# Fitting a minibinder to a plant B3 domain

How does a small helical protein cover an oily surface without smothering the polar groups scattered across it? Burying nonpolar side chains is favorable, but a buried charge or backbone amide needs a partner to replace the water it loses. That is the problem posed by this site on the TF-B3 domain-containing protein of Erythranthe guttata, and the binder facing it has 90 residues.

Target sequence: MQRAAELLARLEQEYNLPSFVKCMLPSNVSQGFWLHLPKKFCTVNLPNEDTPVVLVDELGREHTTSYLLGRNGLSAGWRAFSMKHKLLKGDLLIFLLTEPCKFKVIHFF

Starting binder: MDLEELLNGISEEQKEEIRNMSVEEFIALLEYLISQYKALAKEADEESAEELHEKFYRVLRTAIKVQLKAQGSEKSQQKIANAIYFLLNQ

Predicted starting complex, target first:
């Protein structure tokens, strides 16, 4: 408990990246390859325009995608990322905004 | 709740325990499980390490889904996401 409290305090000071968790749906990984992002997250953390967004996988490989403001989601490039990582319905992804328009992605399969 | 108890599947009783944890308690569980995973992974040969990795990530996936379904505020998601990122990169 005491060490856990120290860990939590350290995380709040040093590791408070904007982030969200997404469970893969068929529309994300087999039927259209469209990744909708939480609207409030996008409004706060992403540019108010269509823009490239980079996804960095657990091996450090970078994948460029297109963020579409009008739909709050990733379109071009997301299919390539999904196929490269063999994402399936039900998989869990954690997205952490480590730099402007750059996410670290952790994949739980 | 020890990692070895979870690797072959999280029971409904264990899921209920996870549902009832605060975000802080759940992060403490994650730290404990990740620590045990790293110790087991250190001792594993190549083939066993791959199997252990798959099982462990499935444990994390299930545990995170259960906790967030019960208590999944935007703040909770951010705290859990950051904890996992930090703990896995130690």
């Amino acid at each position: 408990m005491q060490r856990a409290a120290e860990l939590l305090a350290r995380l709040e000071q040093e590791y408070n990246l904007p982030s969200f968790v997404k469970c893969m749906l068929p529309s994300n990984v087999s039927q259209g390859f469209w990744l909708h992002l939480p609207k409030k997250f996008c409004t706060v953390n992403l540019p108010n325009e269509d823009t490239p967004v980079v996804l960095v996988d657990e091996l450090g490989r970078e994948h460029t995608t297109s963020y579409l403001l009008g739909r709050n989601g990733l379109s071009a490039g997301w299919r390539a990322f999904s196929m490269k990582h063999k994402l399936l319905k039900g998989d869990l992804l954690i997205f952490l905004l480590t730099e402007p328009c750059k996410f670290k992605v952790i994949h739980f399969f | 709740m020890d990692l070895e108890e979870l690797l072959n599947g999280i029971s409904e009783e264990q899921k209920e325990e996870i549902r009832n944890m605060s975000v802080e308690e759940f992060i403490a569980l994650l730290e404990y499980l990740i620590s045990q995973y790293k110790a087991l992974a250190k001792e594993a040969d190549e083939e066993s390490a791959e199997e252990l990795h798959e099982k462990f990530y499935r444990v994390l996936r299930t545990a995170i889904k259960v906790q967030l379904k019960a208590q999944g505020s935007e703040k909770s998601q951010q705290k859990i996401a950051n904890a996992i990122y930090f703990l896995l990169n130690q």

The target offers a helix bearing Leu7, Leu8 and Leu11, a loop running through Tyr15 and Leu17, and strands that display Leu92, Ile94, Leu96, Ile106 and Phe108. Charged residues such as its Glu58 and Asp91 lie alongside.

Every structure and binding effect here is computed, a presumably reasonable guess from structure prediction and never a measurement. Each mutant is built on the best design so far and compared with it, and its swaps are kept only if it comes out ahead. Swapped residues always belong to the binder. They change in threes, so explanations are inferences.

## 1. Positions 27, 57 and 60

Ile27, against target Leu8, goes to Val. Tyr57 goes to Arg and Leu60 to Met; both touch target Phe108, and the tyrosine also meets target Phe109 and hydrogen-bonds to target Glu58.

Predicted binding is weaker. The nonpolar contacts persist, while Arg57 bonds to the backbone of target Phe109 instead of to Glu58. Elsewhere, binder Leu88 gains target Ile106 and binder Ala81 loses target Leu96. These exchanges reveal no clear cause.

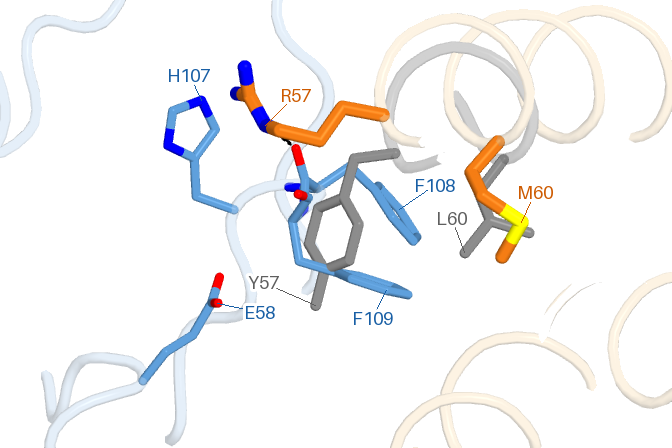
Tyr57 to Arg and Leu60 to Met near target Glu58, Phe108 and Phe109, with old side chains gray, new ones orange and target residues blue. The close-ups each come from a single predicted structure, whose polar contacts are dashed; the text goes by what most predictions agree on, which may be fewer bonds.

## 2. Positions 31, 78 and 86

Glu31, beside target Leu7, becomes Asp. Gln78, which bonds to target Asn16 and touches Leu17, becomes Leu. Phe86, nestled among target Leu7, Arg10, Leu11 and Tyr15, also becomes Leu.

The mutant falls far behind in the prediction, with no reliable placement on the target. Leucine can supply neither an amide's hydrogen bond nor a ring's broad face, and either loss could matter.

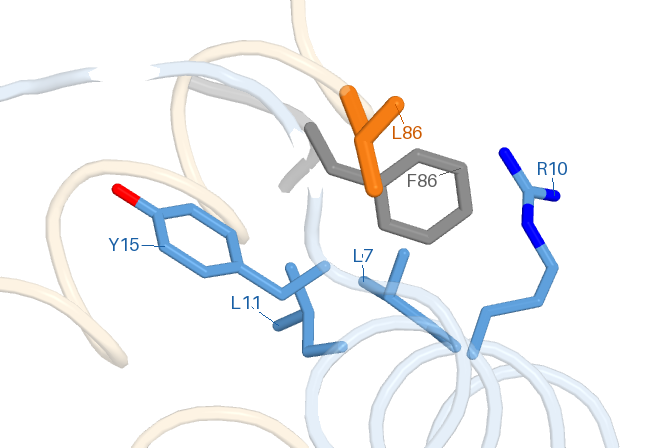
Phe86 to Leu amid target Leu7, Arg10, Leu11 and Tyr15.

## 3. Positions 85, 86 and 87

Tyr85, which spans target Leu17, Leu96, Thr98, Lys104 and Ile106, goes to Glu. Phe86 to Trp and Leu87 to Ile alter residues touching target Leu7.

Predicted binding is much weaker, and the complex is too uncertain to read. Placing a carboxylate among largely nonpolar neighbors is a plausible cost.

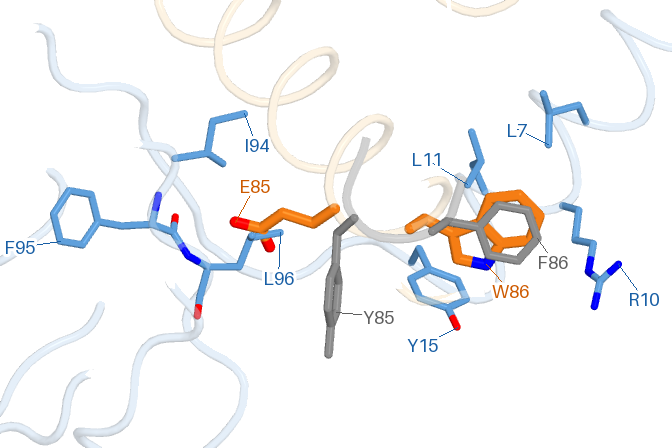
Tyr85 to Glu and Phe86 to Trp, overlaid on the earlier pose near target Leu11, Tyr15 and Leu96.

## 4. Positions 74, 78 and 85

Glu74 to Gln changes the salt-bridge partner of target Lys40. Gln78 to His and Tyr85 to Leu change residues touching target Leu17.

This mutant trails badly in the prediction and finds no dependable orientation. Leucine is oily, but may be too short to span the tyrosine's patch. The altered polar groups could also contribute.

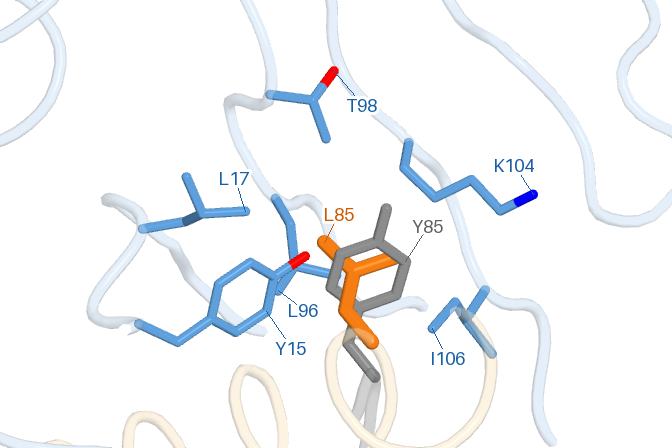
Tyr85 to Leu near target Leu17, Leu96 and Ile106.

## 5. Positions 27, 31 and 82

Ile27 to Trp and Glu31 to Phe put rings opposite target Leu8 and Leu7. Asn82 to Trp replaces a residue that lies along the target's Tyr15 loop, hydrogen-bonding to Ser19 and the Leu17 backbone.

Predicted binding drops sharply, leaving the arrangement unresolved. Asparagine's compact amide both donates and accepts hydrogen bonds, a role bulky tryptophan is unlikely to fill.

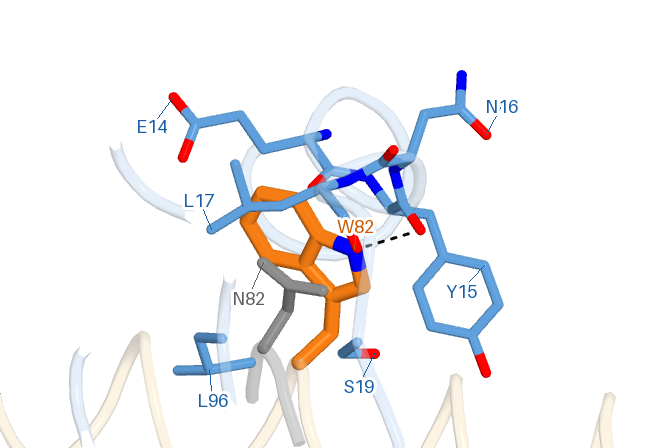
Asn82 to Trp beside target Asn16, Leu17 and Ser19.

## 6. Positions 24, 31 and 85

Glu24, against target Leu8, goes to Asp, and Glu31, against target Leu7, goes to Ile. Tyr85 to Phe removes the hydroxyl from the ring lying over the target's strands.

The mutant comes out behind in the prediction. Ile31 reaches target Ala4, Leu7 and Leu8, but Asp24 sits near target Glu12 and may be repelled. Phe85 keeps the tyrosine's partners except target Thr98, suggesting that the ring provides most of that fit.

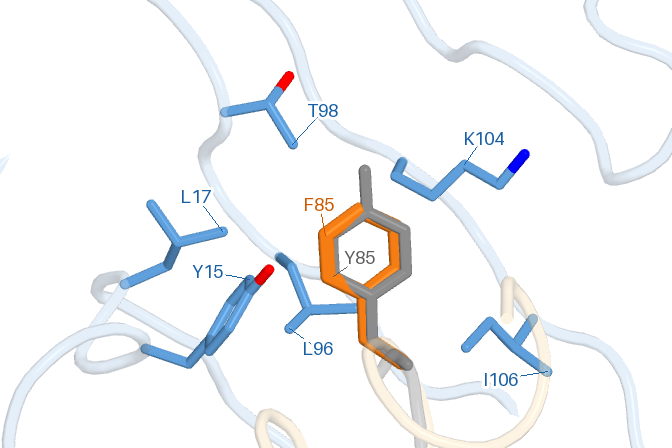
Tyr85 to Phe near target Leu96, Thr98 and Lys104.

## 7. Positions 77, 78 and 83

Gln77, bonded to the backbone of target Val21, becomes Met, as does Gln78, bonded to target Asn16. Ala83, which only grazes target Leu11, becomes Pro.

The prediction puts this mutant far behind and cannot settle its position. Methionine lacks glutamine's amide, and proline may distort the helix carrying binder Asn82, Tyr85 and Phe86.

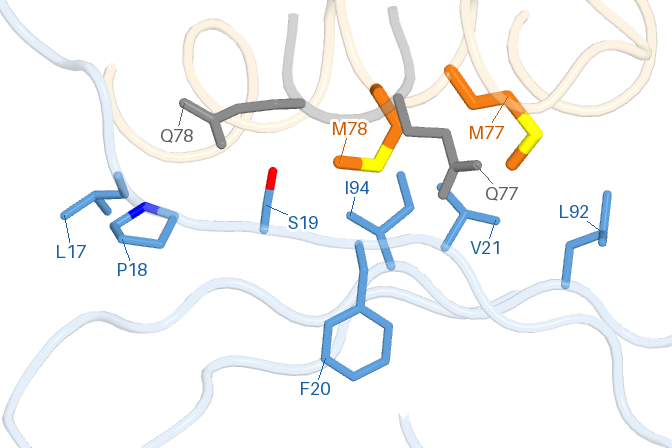
Gln77 to Met and Gln78 to Met near target Leu17, Ser19 and Val21.

## 8. Positions 57, 81 and 86

Tyr57 to Asn shortens a partner of target Glu58, Phe108 and Phe109. Ala81 to Val adds bulk against target Leu96, and Phe86 to Leu removes the ring beside target Tyr15.

Predicted binding is far weaker, without a trustworthy complex. Sharing Leu86 with mutant 2 casts suspicion on that swap, though neither mutant isolates it.

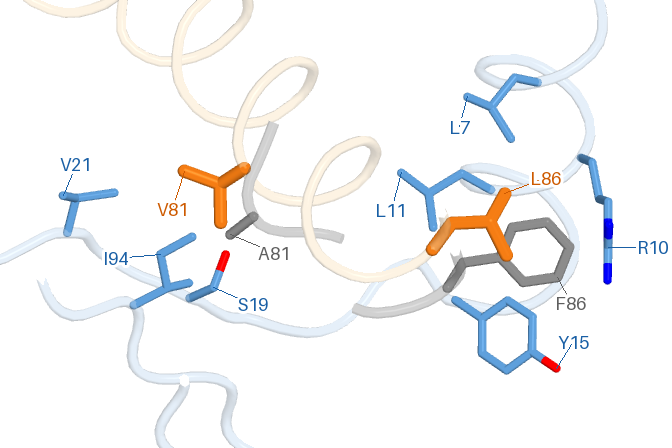
Phe86 to Leu and Ala81 to Val with target Leu11, Tyr15, Val21 and Ile94.

## 9. Positions 78, 79 and 85

Gln78, partner of target Asn16, goes to Glu. Lys79, just brushing target Glu12, goes to His. Tyr85, over target Leu96 and Ile106, goes to Arg.

A large predicted loss follows, and the docking is uncertain. Together with mutant 3, this suggests that neither charge suits the patch under position 85.

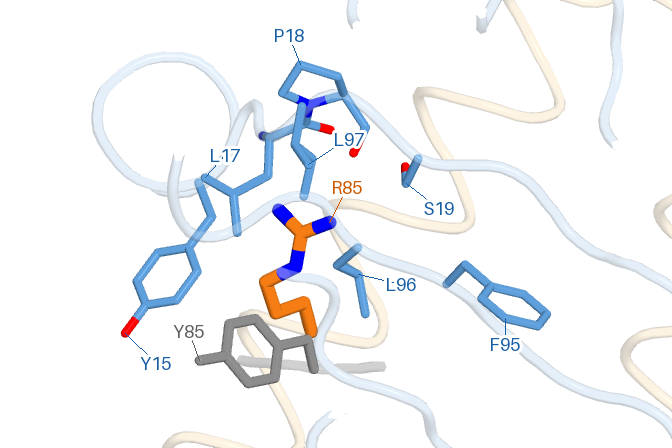
Tyr85 to Arg, superimposed on the earlier pose near target Tyr15, Leu17 and Leu96.

## 10. Positions 77, 78 and 82

Gln77 to Trp, Gln78 to Ile and Asn82 to Tyr replace amides that bond to target Val21, Asn16, Leu17 and Ser19.

The mutant lands well behind in the prediction, with no convincing binding mode. This stretch of target probably needs its polar groups paired, which extra bulk cannot achieve.

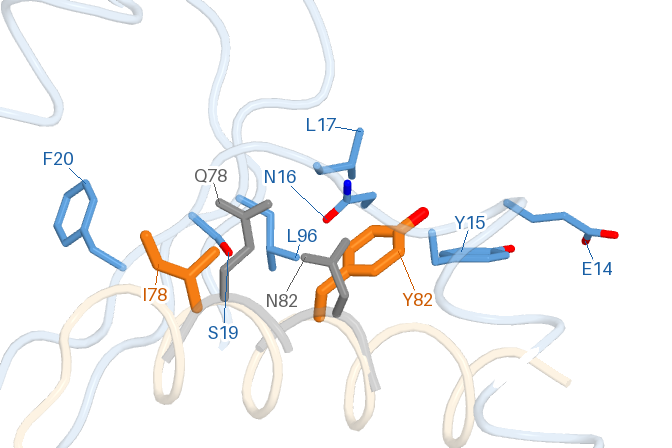
Asn82 to Tyr and Gln78 to Ile, set onto the earlier pose beside target Asn16, Leu17 and Ser19.

## 11. Positions 54, 57 and 61

Glu54, touching target Phe109, becomes Arg, as does Tyr57, which bonds to target Glu58. Arg61 to Gly removes a side chain that salt-bridges target Asp91 and touches Leu92, Phe108 and Phe109.

Predicted binding is stronger, and this becomes the best design so far. Arg57 forms a salt bridge with target Glu58, bonds to the His107 backbone and retains both phenylalanines. Arg54 still meets target Phe109, while Gly61 makes only glancing contact. Arg57 lacked that bridge in mutant 1, so its value probably depends on its neighbors; perhaps glycine gives it room.

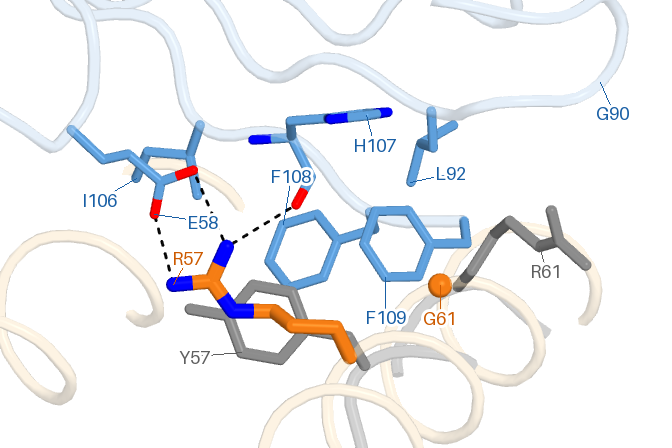
Tyr57 to Arg and Arg61 to Gly near target Glu58, His107, Phe108 and Phe109.

## 12. Positions 28, 53 and 87

Ala28, hardly reaching target Ala4, goes to Leu. His53 to Glu and Leu87 to Phe change residues that have no lasting target contact in the best design so far.

This mutant comes out ahead in the prediction, and all three swaps carry forward. Leu28 meets target Ala4 and Leu8, while Phe87 covers target Leu7 and Leu11 as binder Phe86 lets go of Leu7. Glu53 makes no steady contact. Binder Leu88 gains target Ile106, and binder Arg57 adds a backbone-to-backbone bond with target Phe109. Fuller coverage of the target's oily helix is a likely benefit.

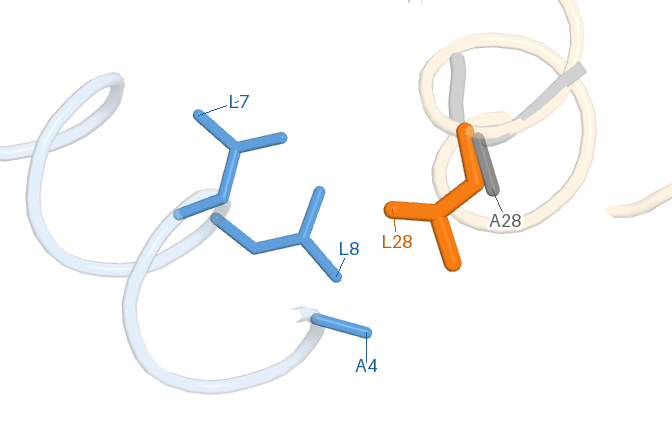
Ala28 to Leu facing target Ala4, Leu7 and Leu8.

## 13. Positions 24, 27 and 60

Glu24 to Arg and Ile27 to Leu change neighbors of target Leu8. Leu60 to Tyr enlarges a neighbor of target Phe108.

Predicted binding weakens. Each new residue keeps its partner, but binder Ile64 loses target Phe108 and binder Arg57 loses its backbone bond to target Phe109. The tyrosine may nudge its helix out of place.

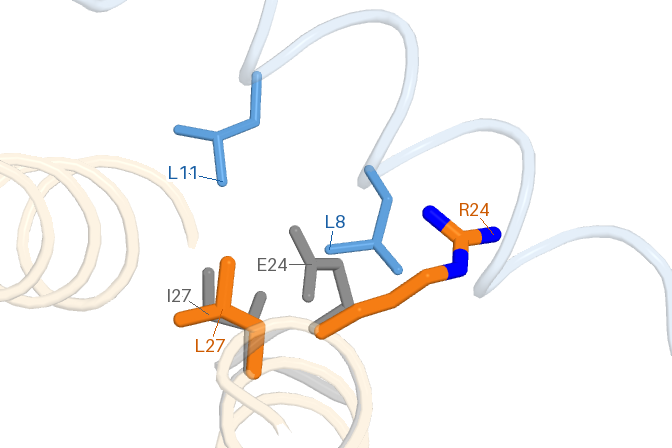
Ile27 to Leu and Glu24 to Arg near target Leu8 and Leu11.

## 14. Positions 61, 86 and 87

Gly61, skimming target Leu92, Phe108 and Phe109, returns to Arg. Phe86, against target Arg10, Leu11 and Tyr15, becomes Trp. Phe87, on target Leu7 and Leu11, returns to Leu.

The prediction places the mutant behind. Arg61 regains its bridge to target Asp91 and Trp86 reaches target Leu7, but Leu87 has no steady partner and binder Arg57 loses its backbone bond to target Phe109. The added contacts apparently do not repay these losses.

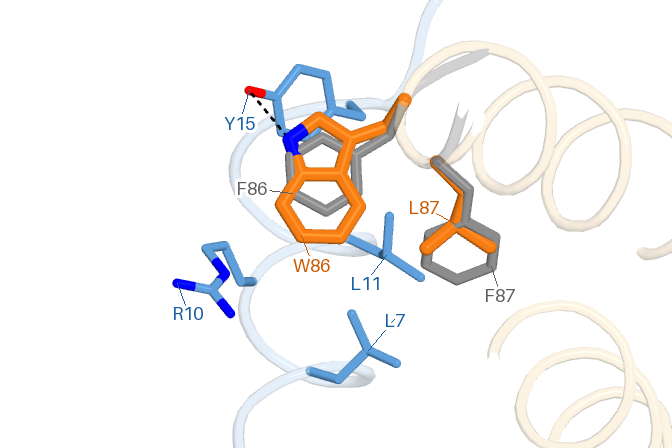
Phe86 to Trp and Phe87 to Leu beside target Leu7, Leu11 and Tyr15.

## 15. Positions 58, 74 and 85

Arg58 goes to Glu and Glu74 to Ser; at this stage they only brush target Phe109 and Lys40, respectively. Tyr85, centered on the target's Leu96 patch, goes to Ile.

Predicted binding is much weaker. Ile85 retains only target Leu96, while binder Ile84 and Leu88 lose target Ile94 and Ile106. Since the other swaps change marginal contacts, the missing ring is the likeliest cause.

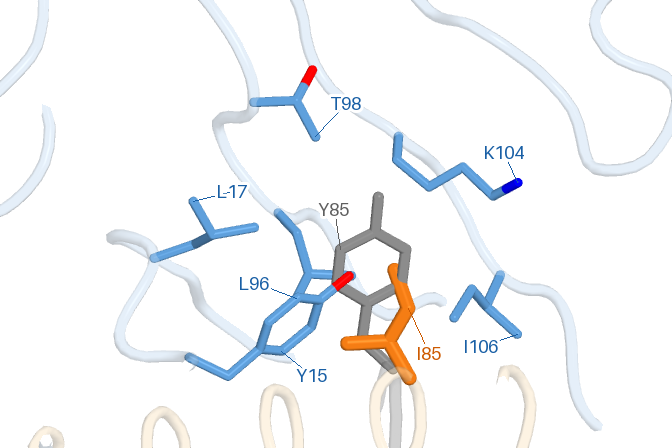
Tyr85 to Ile among target Leu17, Leu96, Thr98, Lys104 and Ile106.

## 16. Positions 75, 77 and 86

Lys75, with no regular target partner, becomes Ser. Gln77, bonded to the backbone of target Val21, becomes Tyr, as does Phe86, against target Arg10, Leu11 and Tyr15.

This mutant loses ground in the prediction. Tyr77 gives up the hydrogen bond, Tyr86 loses target Arg10, and binder Leu28, Gln78 and Ala81 also shed contacts. The larger side chains seem to loosen the fit.

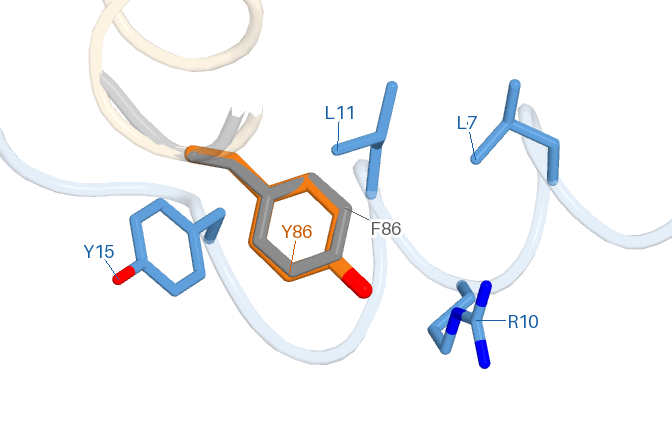
Phe86 to Tyr near target Arg10, Leu11 and Tyr15.

## 17. Positions 31, 54 and 57

Glu31, on target Leu7, goes to Gln, and Arg54, on target Phe109, goes to Asn. Arg57 to Phe replaces the residue linked to target Glu58, His107, Phe108 and Phe109.

Weaker binding is predicted. The packing survives at every swapped position, but Phe57 has neither the salt bridge nor the hydrogen bonds, suggesting that those polar links matter.

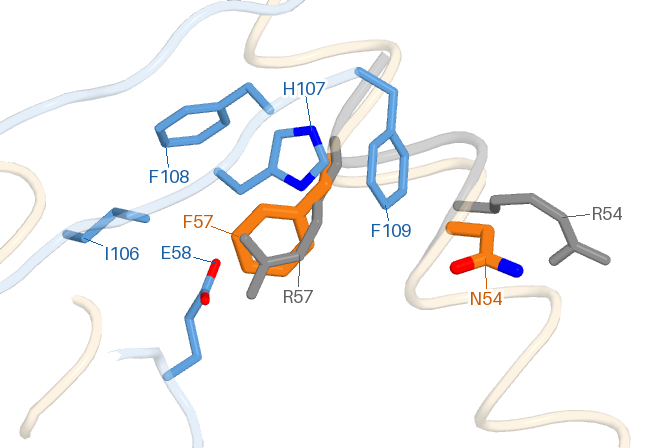
Arg57 to Phe and Arg54 to Asn near target Glu58, His107 and Phe109.

## 18. Positions 24, 27 and 83

Glu24 to Met and Ile27 to Gln change residues resting against target Leu8. Ala83, lightly touching target Leu11, goes to Val.

The mutant finishes far behind in the prediction. None of the new residues holds the target, binder Leu28 loses target Leu8, and binder Arg57 loses its salt bridge, despite some new contacts nearby. Polar Gln27 or bulkier Val83 may have shifted the whole binder.

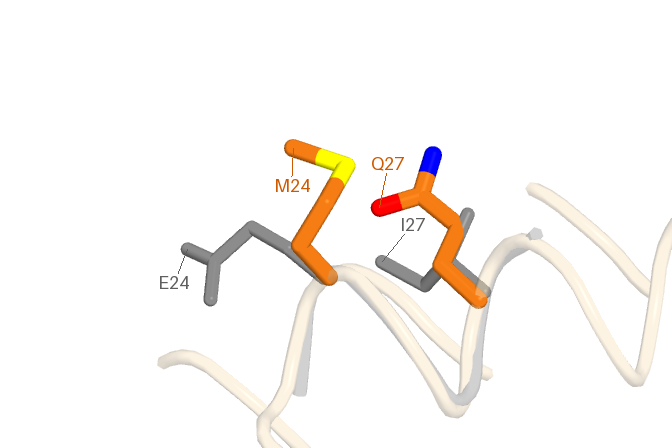
Glu24 to Met and Ile27 to Gln, with the old binder overlaid on the new pose and no target residue near enough to draw.

## 19. Positions 28, 58 and 74

Leu28, against target Ala4 and Leu8, becomes Ile. Arg58 to Glu and Glu74 to Arg reverse charges that graze target Phe109 and Lys40, respectively.

Predicted binding is about level, so the swaps are not kept. Ile28 loses target Leu8, binder Glu58 settles against target Phe109, and Arg74 meets target Pro38. Small gains and losses may cancel. The result also strengthens the suspicion that Ile85 was the trouble in mutant 15.

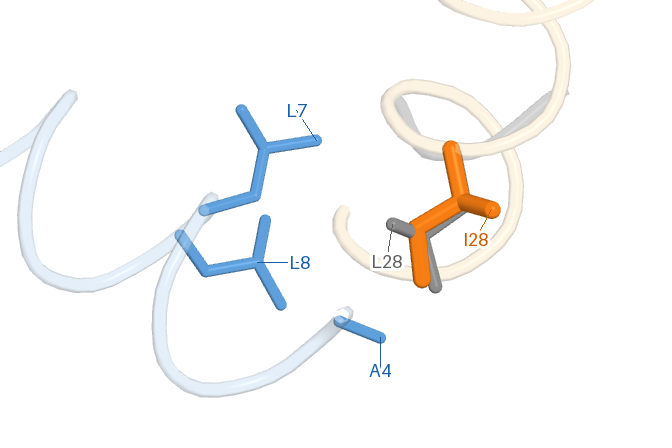
Leu28 to Ile beside target Ala4, Leu7 and Leu8.

## What this target wants

The best design overall is mutant 12, far ahead of the start in the prediction and with a confidently modelled interface. It carries Ala28 to Leu, His53 to Glu, Glu54 to Arg, Tyr57 to Arg, Arg61 to Gly and Leu87 to Phe.

Final binder: MDLEELLNGISEEQKEEIRNMSVEEFILLLEYLISQYKALAKEADEESAEELERKFRRVLGTAIKVQLKAQGSEKSQQKIANAIYFFLNQ

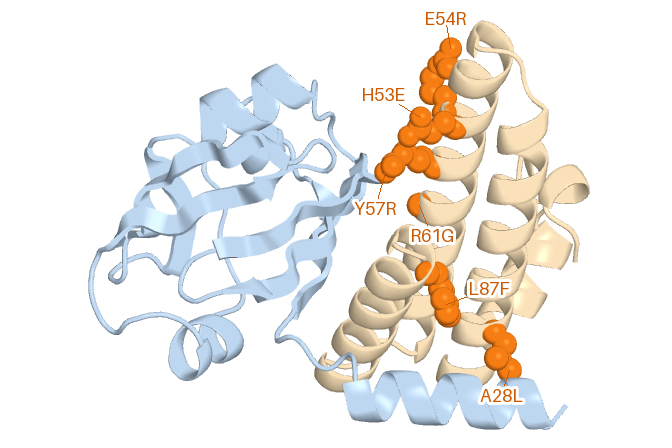
The final complex, with the target pale blue, the binder pale orange and side chains that differ from the start as orange spheres.

The predictions favor nonpolar coverage of the target's helix by binder Ile27, Leu28, Phe86 and Phe87. Over the strands they favor a ring at binder position 85, preferably Tyr, with aliphatic Leu60, Ile64, Ile84 and Leu88 covering target Phe108 and its neighbors.

The polar groups appear to want specific partners: binder Asn82 for target Ser19 and the Leu17 backbone, and binder Gln77 for the Val21 backbone. Binder Arg57, in company with Arg54 and Gly61, pairs with target Glu58 while lying against Phe108 and Phe109. Binder Gln78 is also worth keeping, although it was only ever replaced alongside other risky swaps.

The predictions disfavor charged or aliphatic residues at binder position 85, Leu at 86, rings at 77 or 82, and proline in that helix. Charges at binder positions 58 and 74 look more negotiable. Because no swap was tested alone, these preferences are firmest where several mutants agree.